Our target is the UPF0102 protein FTW19_04170 from Acidobacteriota, possibly just one domain of it: MPGLQQHTLLWLEQLASMLGRRPSQPKHLRVGERGEDAAFWHLRRHGYTVVARRWRWAGVPGGDVDIIAWHGPTLCFIEVKTRSKRDLVPAEFAVDDPKQRMLRRLASAYVRHFPDKVRDSIVIRFDVVSVYLNETACELMEGAF

We start from a 66-residue minibinder: SRAEIRAAAQELIEEGDRRFFDEDVEPPEDDGGSPMLASMYAQLREALEDGNLALVRLLVEIIRSQ

In silico complex, binder last:
């Protein structure tokens, strides 16, 4: 029987699978995943290293972080918003205050998994990626909140 | 130098494979540190593949401090 706690095992499995270790999987694209996939490739083209997608934590129920990625040494918690038109609400207004608080709680939970002595040196940031599927375009707003 | 950072990362990635990710390796016990360390080796591999040398340097320092 495995000696690992269920939480720890699930975290490792989530991290490994979110690192893009499934290149041979069938290309069944769910509608919601098209926006997140576009954001993923846009981030990689702009120098981000993605380490998790749809990350959840039991202590913060009812929400997840769409993408967790490093931009250089900065750990970014990224919200993906799929939009049809650019002339609607700007991306920085797309994350309301309750959602921002939830994302900050999830970010704190993620960072607590790092060793204590390096935790204070990790710079975190919250970004928004707006995906315009009709235009095949993405807009990245670093430090949106 | 960049070559030294890449070489150090490669050595640690191979160590991580031997310790955590080889098919024959028993999953680590939850002793408060081993699952976190395995995660950092996995992130180091991804950082190196992406050419994110700033992150590679950070992760090498963290792993070696353990």
């Amino acid at each position: 029987m495995p000696g690992l706690q269920q939480h720890t095992l699930l975290w490792l499995e989530q991290l490994a699978s979110m690192l893009g270790r499934r290149p041979s999987q069938p290309k069944h694209l769910r509608v919601g995943e098209r926006g997140e996939d576009a954001a993923f490739w846009h981030l990689r083209r702009h120098g981000y290293t993605v380490v998790a997608r749809r990350w959840r934590w039991a202590g913060v129920p009812g929400g997840d972080v769409d993408i967790i990625a490093w931009h250089g040494p900065t750990l970014c918690f990224i919200e993906v918003k799929t939009r049809s038109k650019r002339d609607l609400v700007p991306a920085e207004f797309a994350v309301d205050d309750p959602k921002q608080r939830m994302l900050r709680r999830l970010a704190s939970a993620y960072v607590r998994h790092f060793p204590d002595k390096v935790r204070d040196s990790i710079v975190i940031r919250f970004d928004v990626v707006s995906v315009y599927l009709n235009e095949t375009a993405c807009e990245l707003m670093e430090g949106a909140f | 130098s960049r070559a030294e950072i890449r070489a150090a990362a490669q050595e640690l990635i191979e160590e991580g494979d031997r310790r955590f990710f080889d098919e024959d390796v028993e999953p680590p016990e939850d002793d408060g540190g081993s699952p976190m360390l395995a995660s950092m080796y996995a992130q180091l591999r991804e950082a190196l593949e992406d050419g994110n040398l700033a992150l590679v340097r950070l992760l090498v320092e963290i792993i070696r401090s353990q």

Every structure and binding effect here is predicted, not measured.

The binder sits on the target with its second and third helices. From helix 2, M36 and M40 lie against target H113 and F114, Q43 hydrogen-bonds to target W70 and Y110, and D50 pairs with target R44. From helix 3, L55 and L58 cover target W70, while I62 meets target P115 and V118. Each candidate is built from, and compared with, the best design so far, which we call the template.

## Candidate 1

We begin with A42N+D50E in helix 2. A42 grazes target L19, while D50 salt-bridges target R44 and hydrogen-bonds to T49. This is expected to be a weaker binder. It has no reliable pose, so we cannot assign a cause.

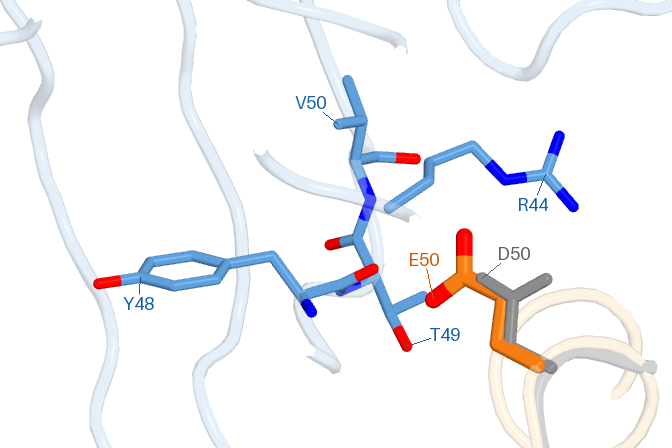
D50E laid onto the template's pose, with the old side chain gray, the new one orange, and target R44, Y48 and T49 blue. Each close-up shows one of several predicted models, with close polar atoms joined by dashes; the text counts only contacts that most of the models share.

## Candidate 2

Next is D31N+M40L+N52Q. Loop residue D31 has no steady partner, M40 touches target F114, and loop residue N52 hydrogen-bonds to the target's G72 backbone. We expect a comparable binder, and keep the template. The pose shifts, L40 loses contact and Q52 only brushes target G47 and T49, suggesting the old contacts are dispensable here.

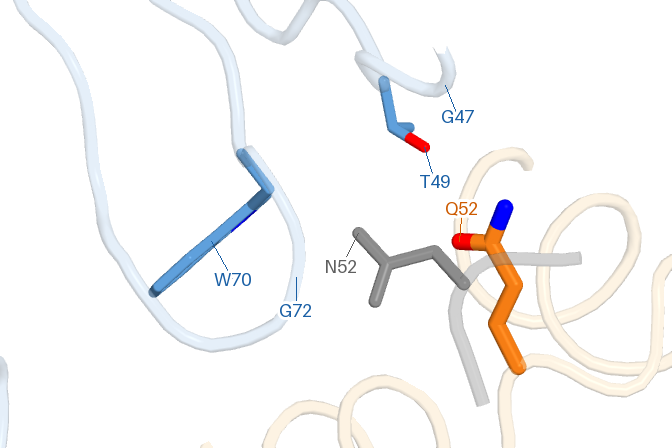
N52Q with target G47, T49, W70 and G72.

## Candidate 3

D50H+L55I changes the partner of target R44 and a leucine resting on target T49 and W70. The prediction is a weaker binder, with no dependable placement. Losing the negative charge may hurt, as may the differently branched isoleucine.

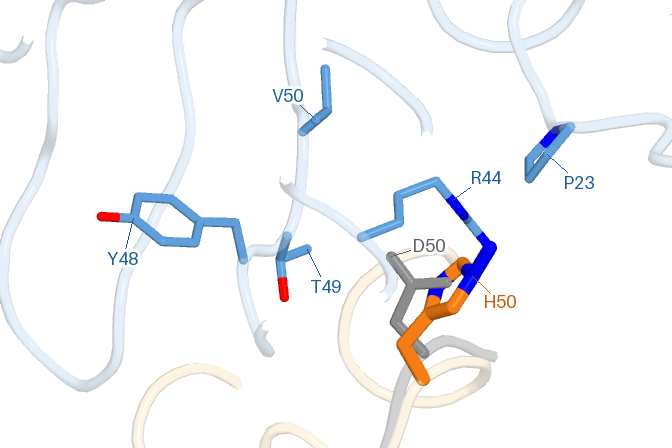
D50H with target R44, Y48 and T49.

## Candidate 4

Consider Q43Y+E46K+I62L. Q43 bonds to target W70 and Y110, E46 lies on target T49, and I62 meets target P115 and V118. Expected binding is about unchanged, so the template stays. In a different pose, Y43 contacts target W70, V118, S121 and I122, K46 reaches target G72 and P73, and L62 keeps target P115. New packing may offset the lost hydrogen bonds.

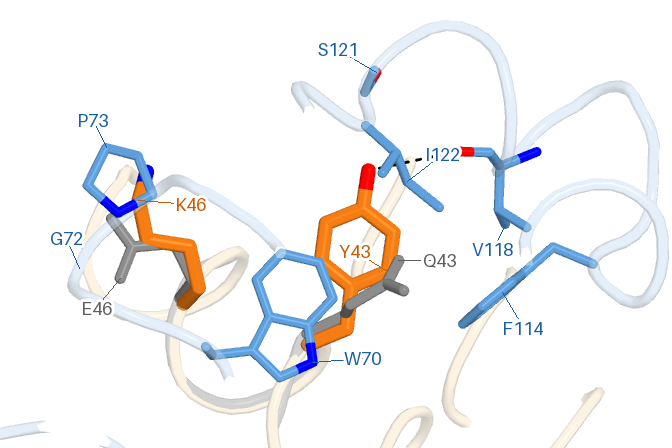
Q43Y+E46K with target W70, G72, P73 and V118, the old binder laid onto the new pose.

## Candidate 5

P35M+A54I replaces a helix 2 proline with no steady partner and a helix 3 alanine touching target P73. This is expected to bind about equally well, and is not kept. M35 only skims target T8 and L12, and I54 stays on target P73, so probably little extra surface is buried.

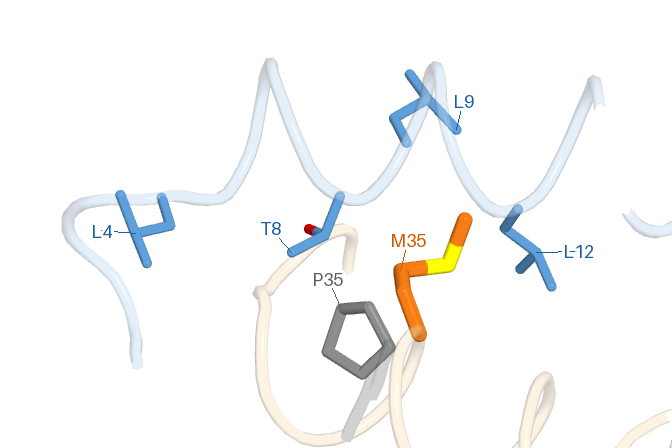
P35M with target L4, T8, L9 and L12.

## Candidate 6

Now take P35I+A42L+Q66A. P35 lacks a steady partner, A42 grazes target L19, and the terminal Q66 grazes target P115. This is expected to be a much stronger binder, and becomes the template.

The pose shifts, seating I35 on target L15, M18 and L19, and L42 on target T8, W11 and L12. Binder M36, S39 and R45 gain contacts along the same stretch, while A66 remains peripheral. The likely reason is that two larger nonpolar side chains cover a greasy helical face, though no mutation is tested alone.

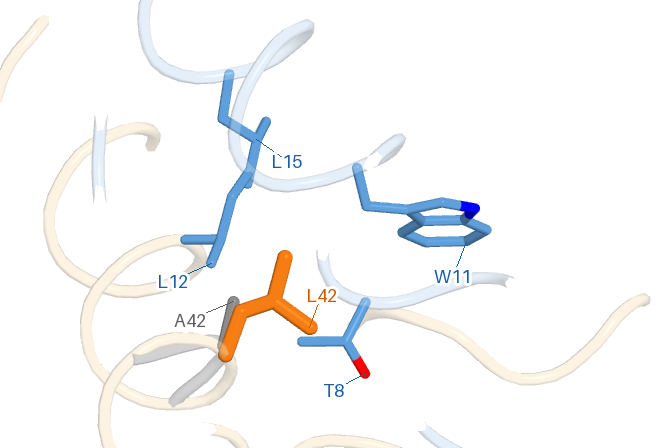
A42L with target T8, W11, L12 and L15, the old binder laid onto the new pose.

## Candidate 7

In F21M+I35L+A47T, helix 1's F21 starts on target W11 and L15, I35 on target L15, M18 and L19, and A47 just reaches target T49. We expect a far weaker binder. No pose is trustworthy, but reshaping two residues around target L15 could spoil the fit.

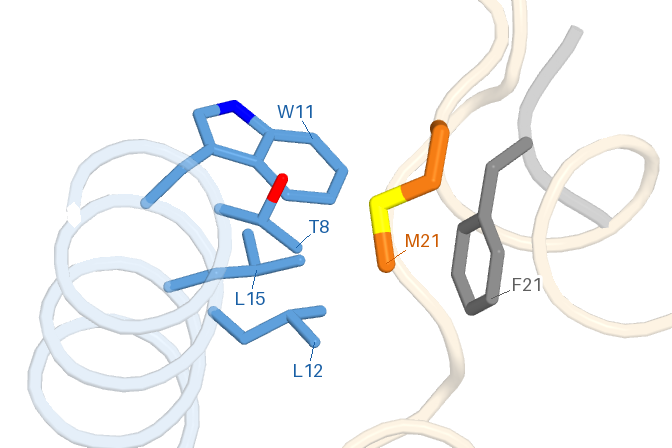
F21M with target T8, W11, L12 and L15.

## Candidate 8

D31N+R57K alters an aspartate that brushes target R21 and a helix 3 arginine without steady contacts. The expectation is a much weaker binder. Neither new residue engages, yet the pose shifts, with binder I35 and M36 leaving target L19, and binder S39 leaving target L15. The mutated residues' own contacts hardly explain this.

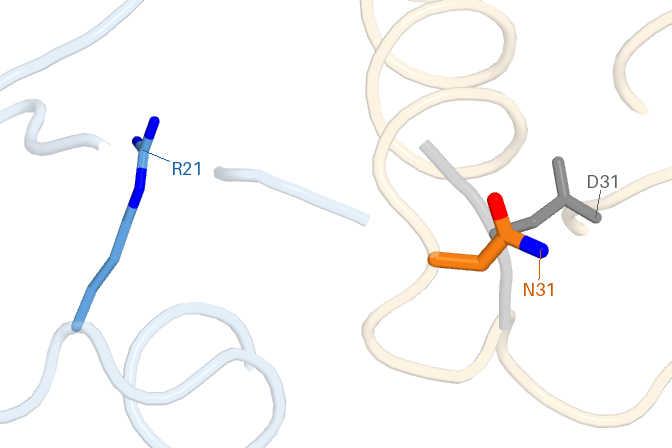
D31N with target R21.

## Candidate 9

What about R45F+D50Q+L58V? R45 lies on target L4 and T8, D50 pairs with target R44, and L58 covers target W70 and P73. A much weaker binder is predicted. In a shifted pose, F45 has no steady partner, while V58 keeps both neighbours. Q50 hydrogen-bonds to target T49 and the Y48 backbone but cannot form the salt bridge, which plausibly contributes.

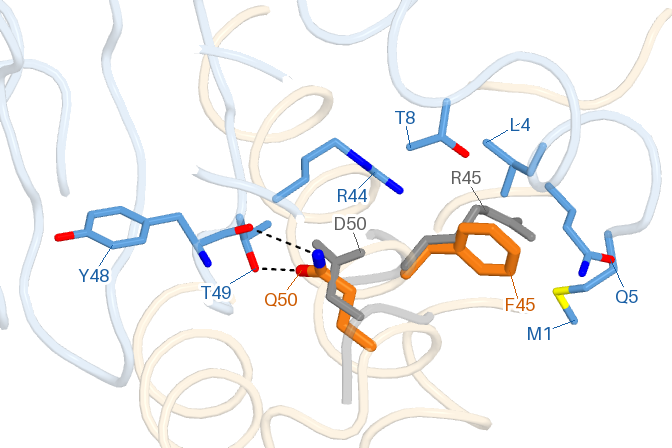
D50Q+R45F with target L4, T8, R44, Y48 and T49.

## Candidate 10

R45F+E46D+A47D changes consecutive helix 2 residues. R45 touches target L4 and T8, E46 salt-bridges target R44 and contacts L9 and T49, and A47 grazes target T49. This is expected to be a far weaker binder, and cannot be placed reliably. Perhaps the shorter D46 cannot reach target R44; aspartates also tend to destabilize helices.

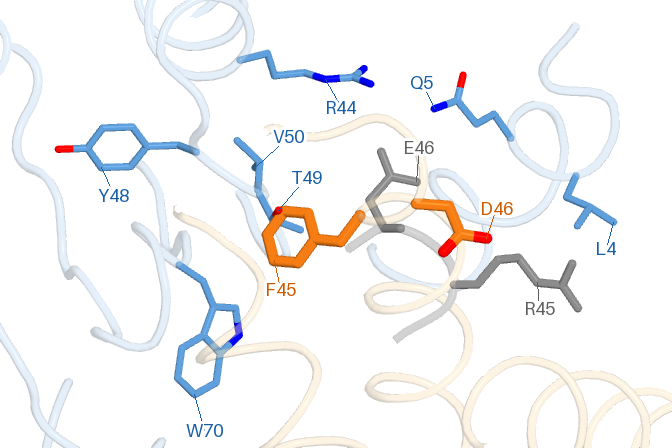
E46D+R45F laid onto the template's pose, with target L4, Q5, R44 and T49.

## Candidate 11

With M40L+L42I+E46A, we change M40 on target F114 and P115, L42 on target T8, W11 and L12, and E46 beside target R44. We expect a much weaker binder. The pose shifts, I42 moves to target L15 and L19, A46 meets target L19, and binder I35 loses its packing. Removing a salt bridge and reshaping position 42 may let the helix slip.

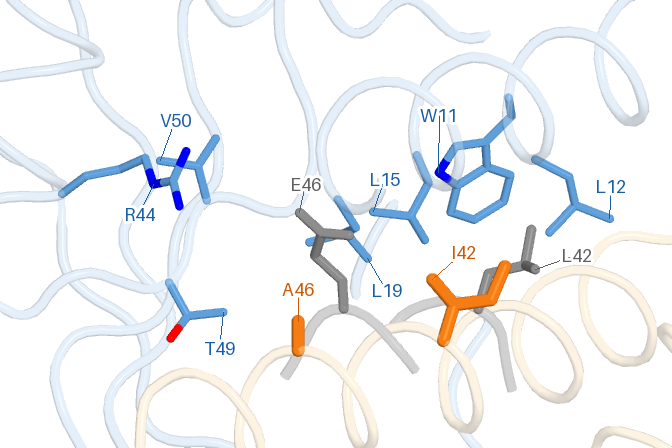
L42I+E46A with target W11, L15, L19 and R44.

## Candidate 12

M40L+N52Q revisits M40, on target F114 and P115, and N52, hydrogen-bonded to target T49 and the G72 backbone. This is expected to be a stronger binder, and both mutations join the template.

L40 keeps target F114, and Q52 only skims target G47 and T49. The gains appear elsewhere: binder D30's backbone hydrogen-bonds to target R21, and binder E46 and D50 to target Q5. The pair may help indirectly, by letting the binder settle. It brings no gain in candidate 2, but there the template differs and D31N comes along.

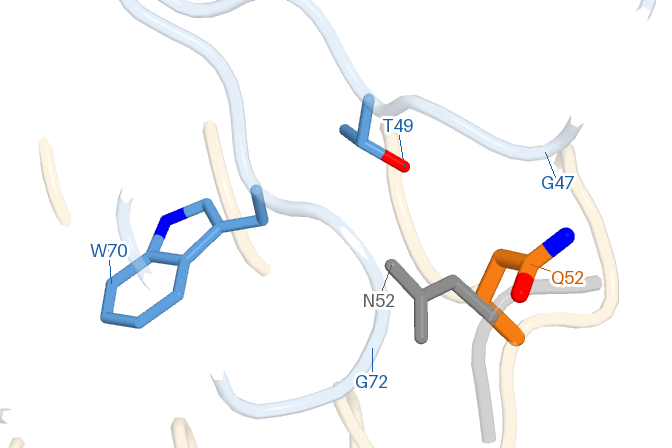
N52Q with target G47, T49, W70 and G72.

## Candidate 13

Now comes E46D+E49K+L58E. E46 bonds to target Q5 and R44, E49 brushes target L4 and Q5, and L58 covers target W70 and P73. The prediction is a far weaker binder, without a credible pose. Putting charge against nonpolar rings is probably costly, and shortening E46 may add to that.

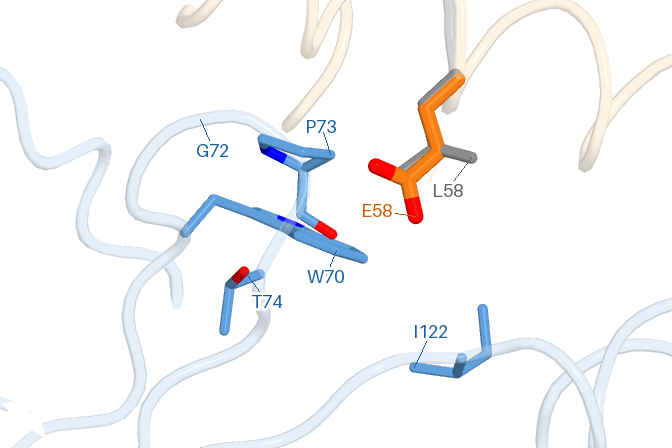
L58E laid onto the template's pose, with target W70, G72 and P73.

## Candidate 14

D31N+S65A changes the aspartate near target R21 and a helix 3 serine on target K117. This is expected to be a much weaker binder. A65 keeps its contact, but N31 drifts toward target W11 and Q14, and binder D30 loses both bonds to target R21. Loop rearrangement may be responsible, despite new packing by binder F20 and P27.

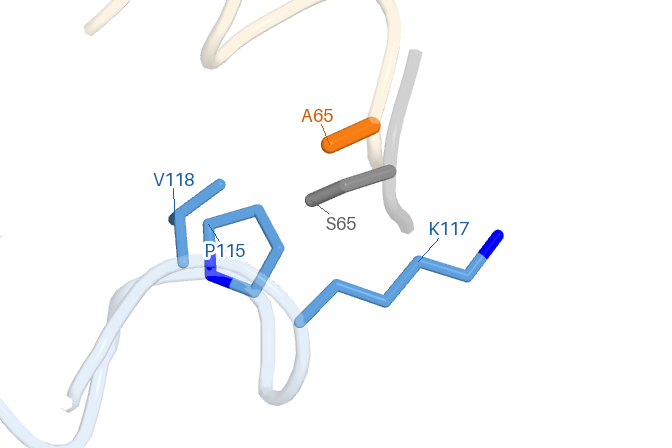
S65A with target P115, K117 and V118.

## Candidate 15

F21W+I35Y enlarges two residues that share target L15, with I35 also covering target M18 and L19. We expect a far weaker binder. The pose shifts, W21 hardly reaches target L15, and Y35 moves to target W11. The bigger rings probably do not fit the original arrangement.

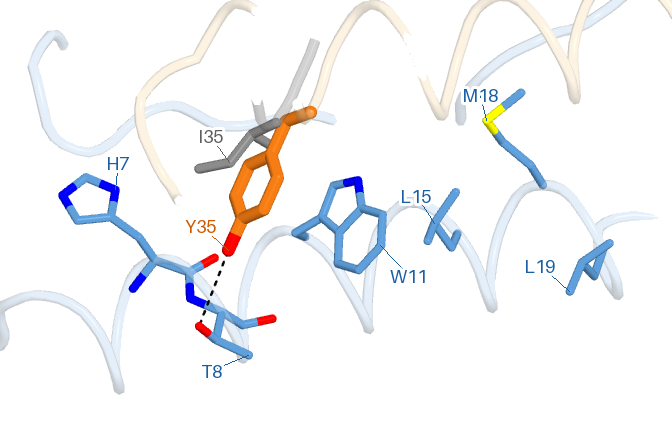
I35Y with target W11, L15, M18 and L19.

## Candidate 16

Take L42R+R45L+L59H. L42 nestles among target T8, W11, L12 and L15, R45 touches target T8, and helix 3's L59 meets target W70. A much weaker binder is expected, with no reliable placement. Arginine in a hydrophobic patch is one likely cause, though the other mutations may contribute.

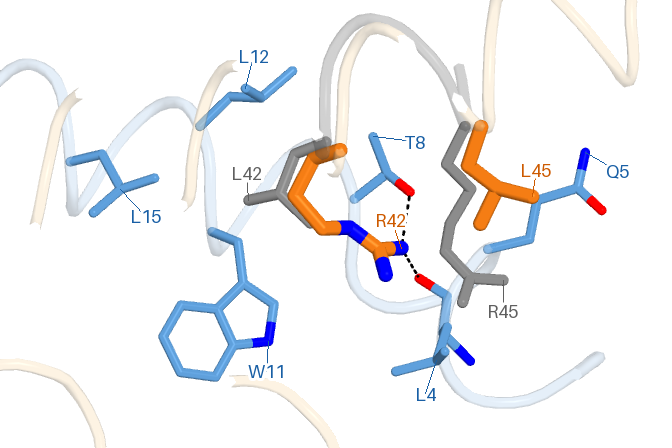
L42R+R45L with target T8, W11, L12 and L15.

## Candidate 17

F21Q+L55G replaces F21, on target L15, and L55, on target T49 and W70. This is expected to be a far weaker binder. Its pose is uncertain, but both mutations remove hydrophobic surface, and glycine may loosen helix 3.

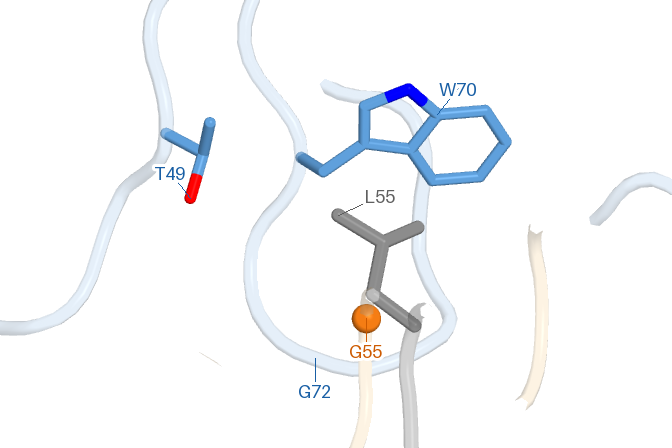
L55G with target T49, W70 and G72.

## What this target wants

The best design is candidate 12, carrying P35I+M40L+A42L+N52Q+Q66A. It has a confidently modelled interface and is expected to be a much stronger binder than the start: SRAEIRAAAQELIEEGDRRFFDEDVEPPEDDGGSIMLASLYLQLREALEDGQLALVRLLVEIIRSA

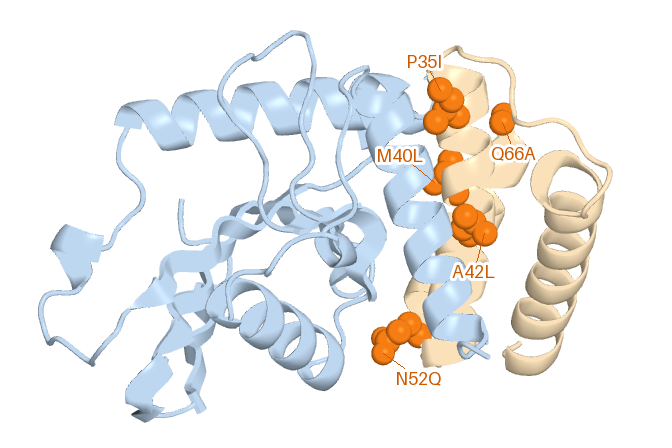
The final complex, with the target pale blue, the binder pale orange and side chains that differ from the start as orange spheres.

Because the mutations come in groups, lessons about single positions are inferences. The predictions favor hydrophobic cover for the target's helical face from T8 to L19, supplied by binder I35, L42 and F21. They also favor nonpolar residues at binder 55, 58 and 59 around target W70, and at 36, 40 and 62 around target F114. Between these patches, they favor binder E46 and D50 facing target R44 and Q5, with binder Q43 hydrogen-bonding to target W70 and Y110. Near target R21, they favor keeping the binder's acidic D30 and D31.

They disfavor designs that put charge into the hydrophobic patches, add larger rings at 21 and 35, or shorten or neutralize the interface acids. Even swaps between leucine and isoleucine at 35 and 42 appear only in candidates predicted to be much weaker, so shape seems to matter along with hydrophobicity.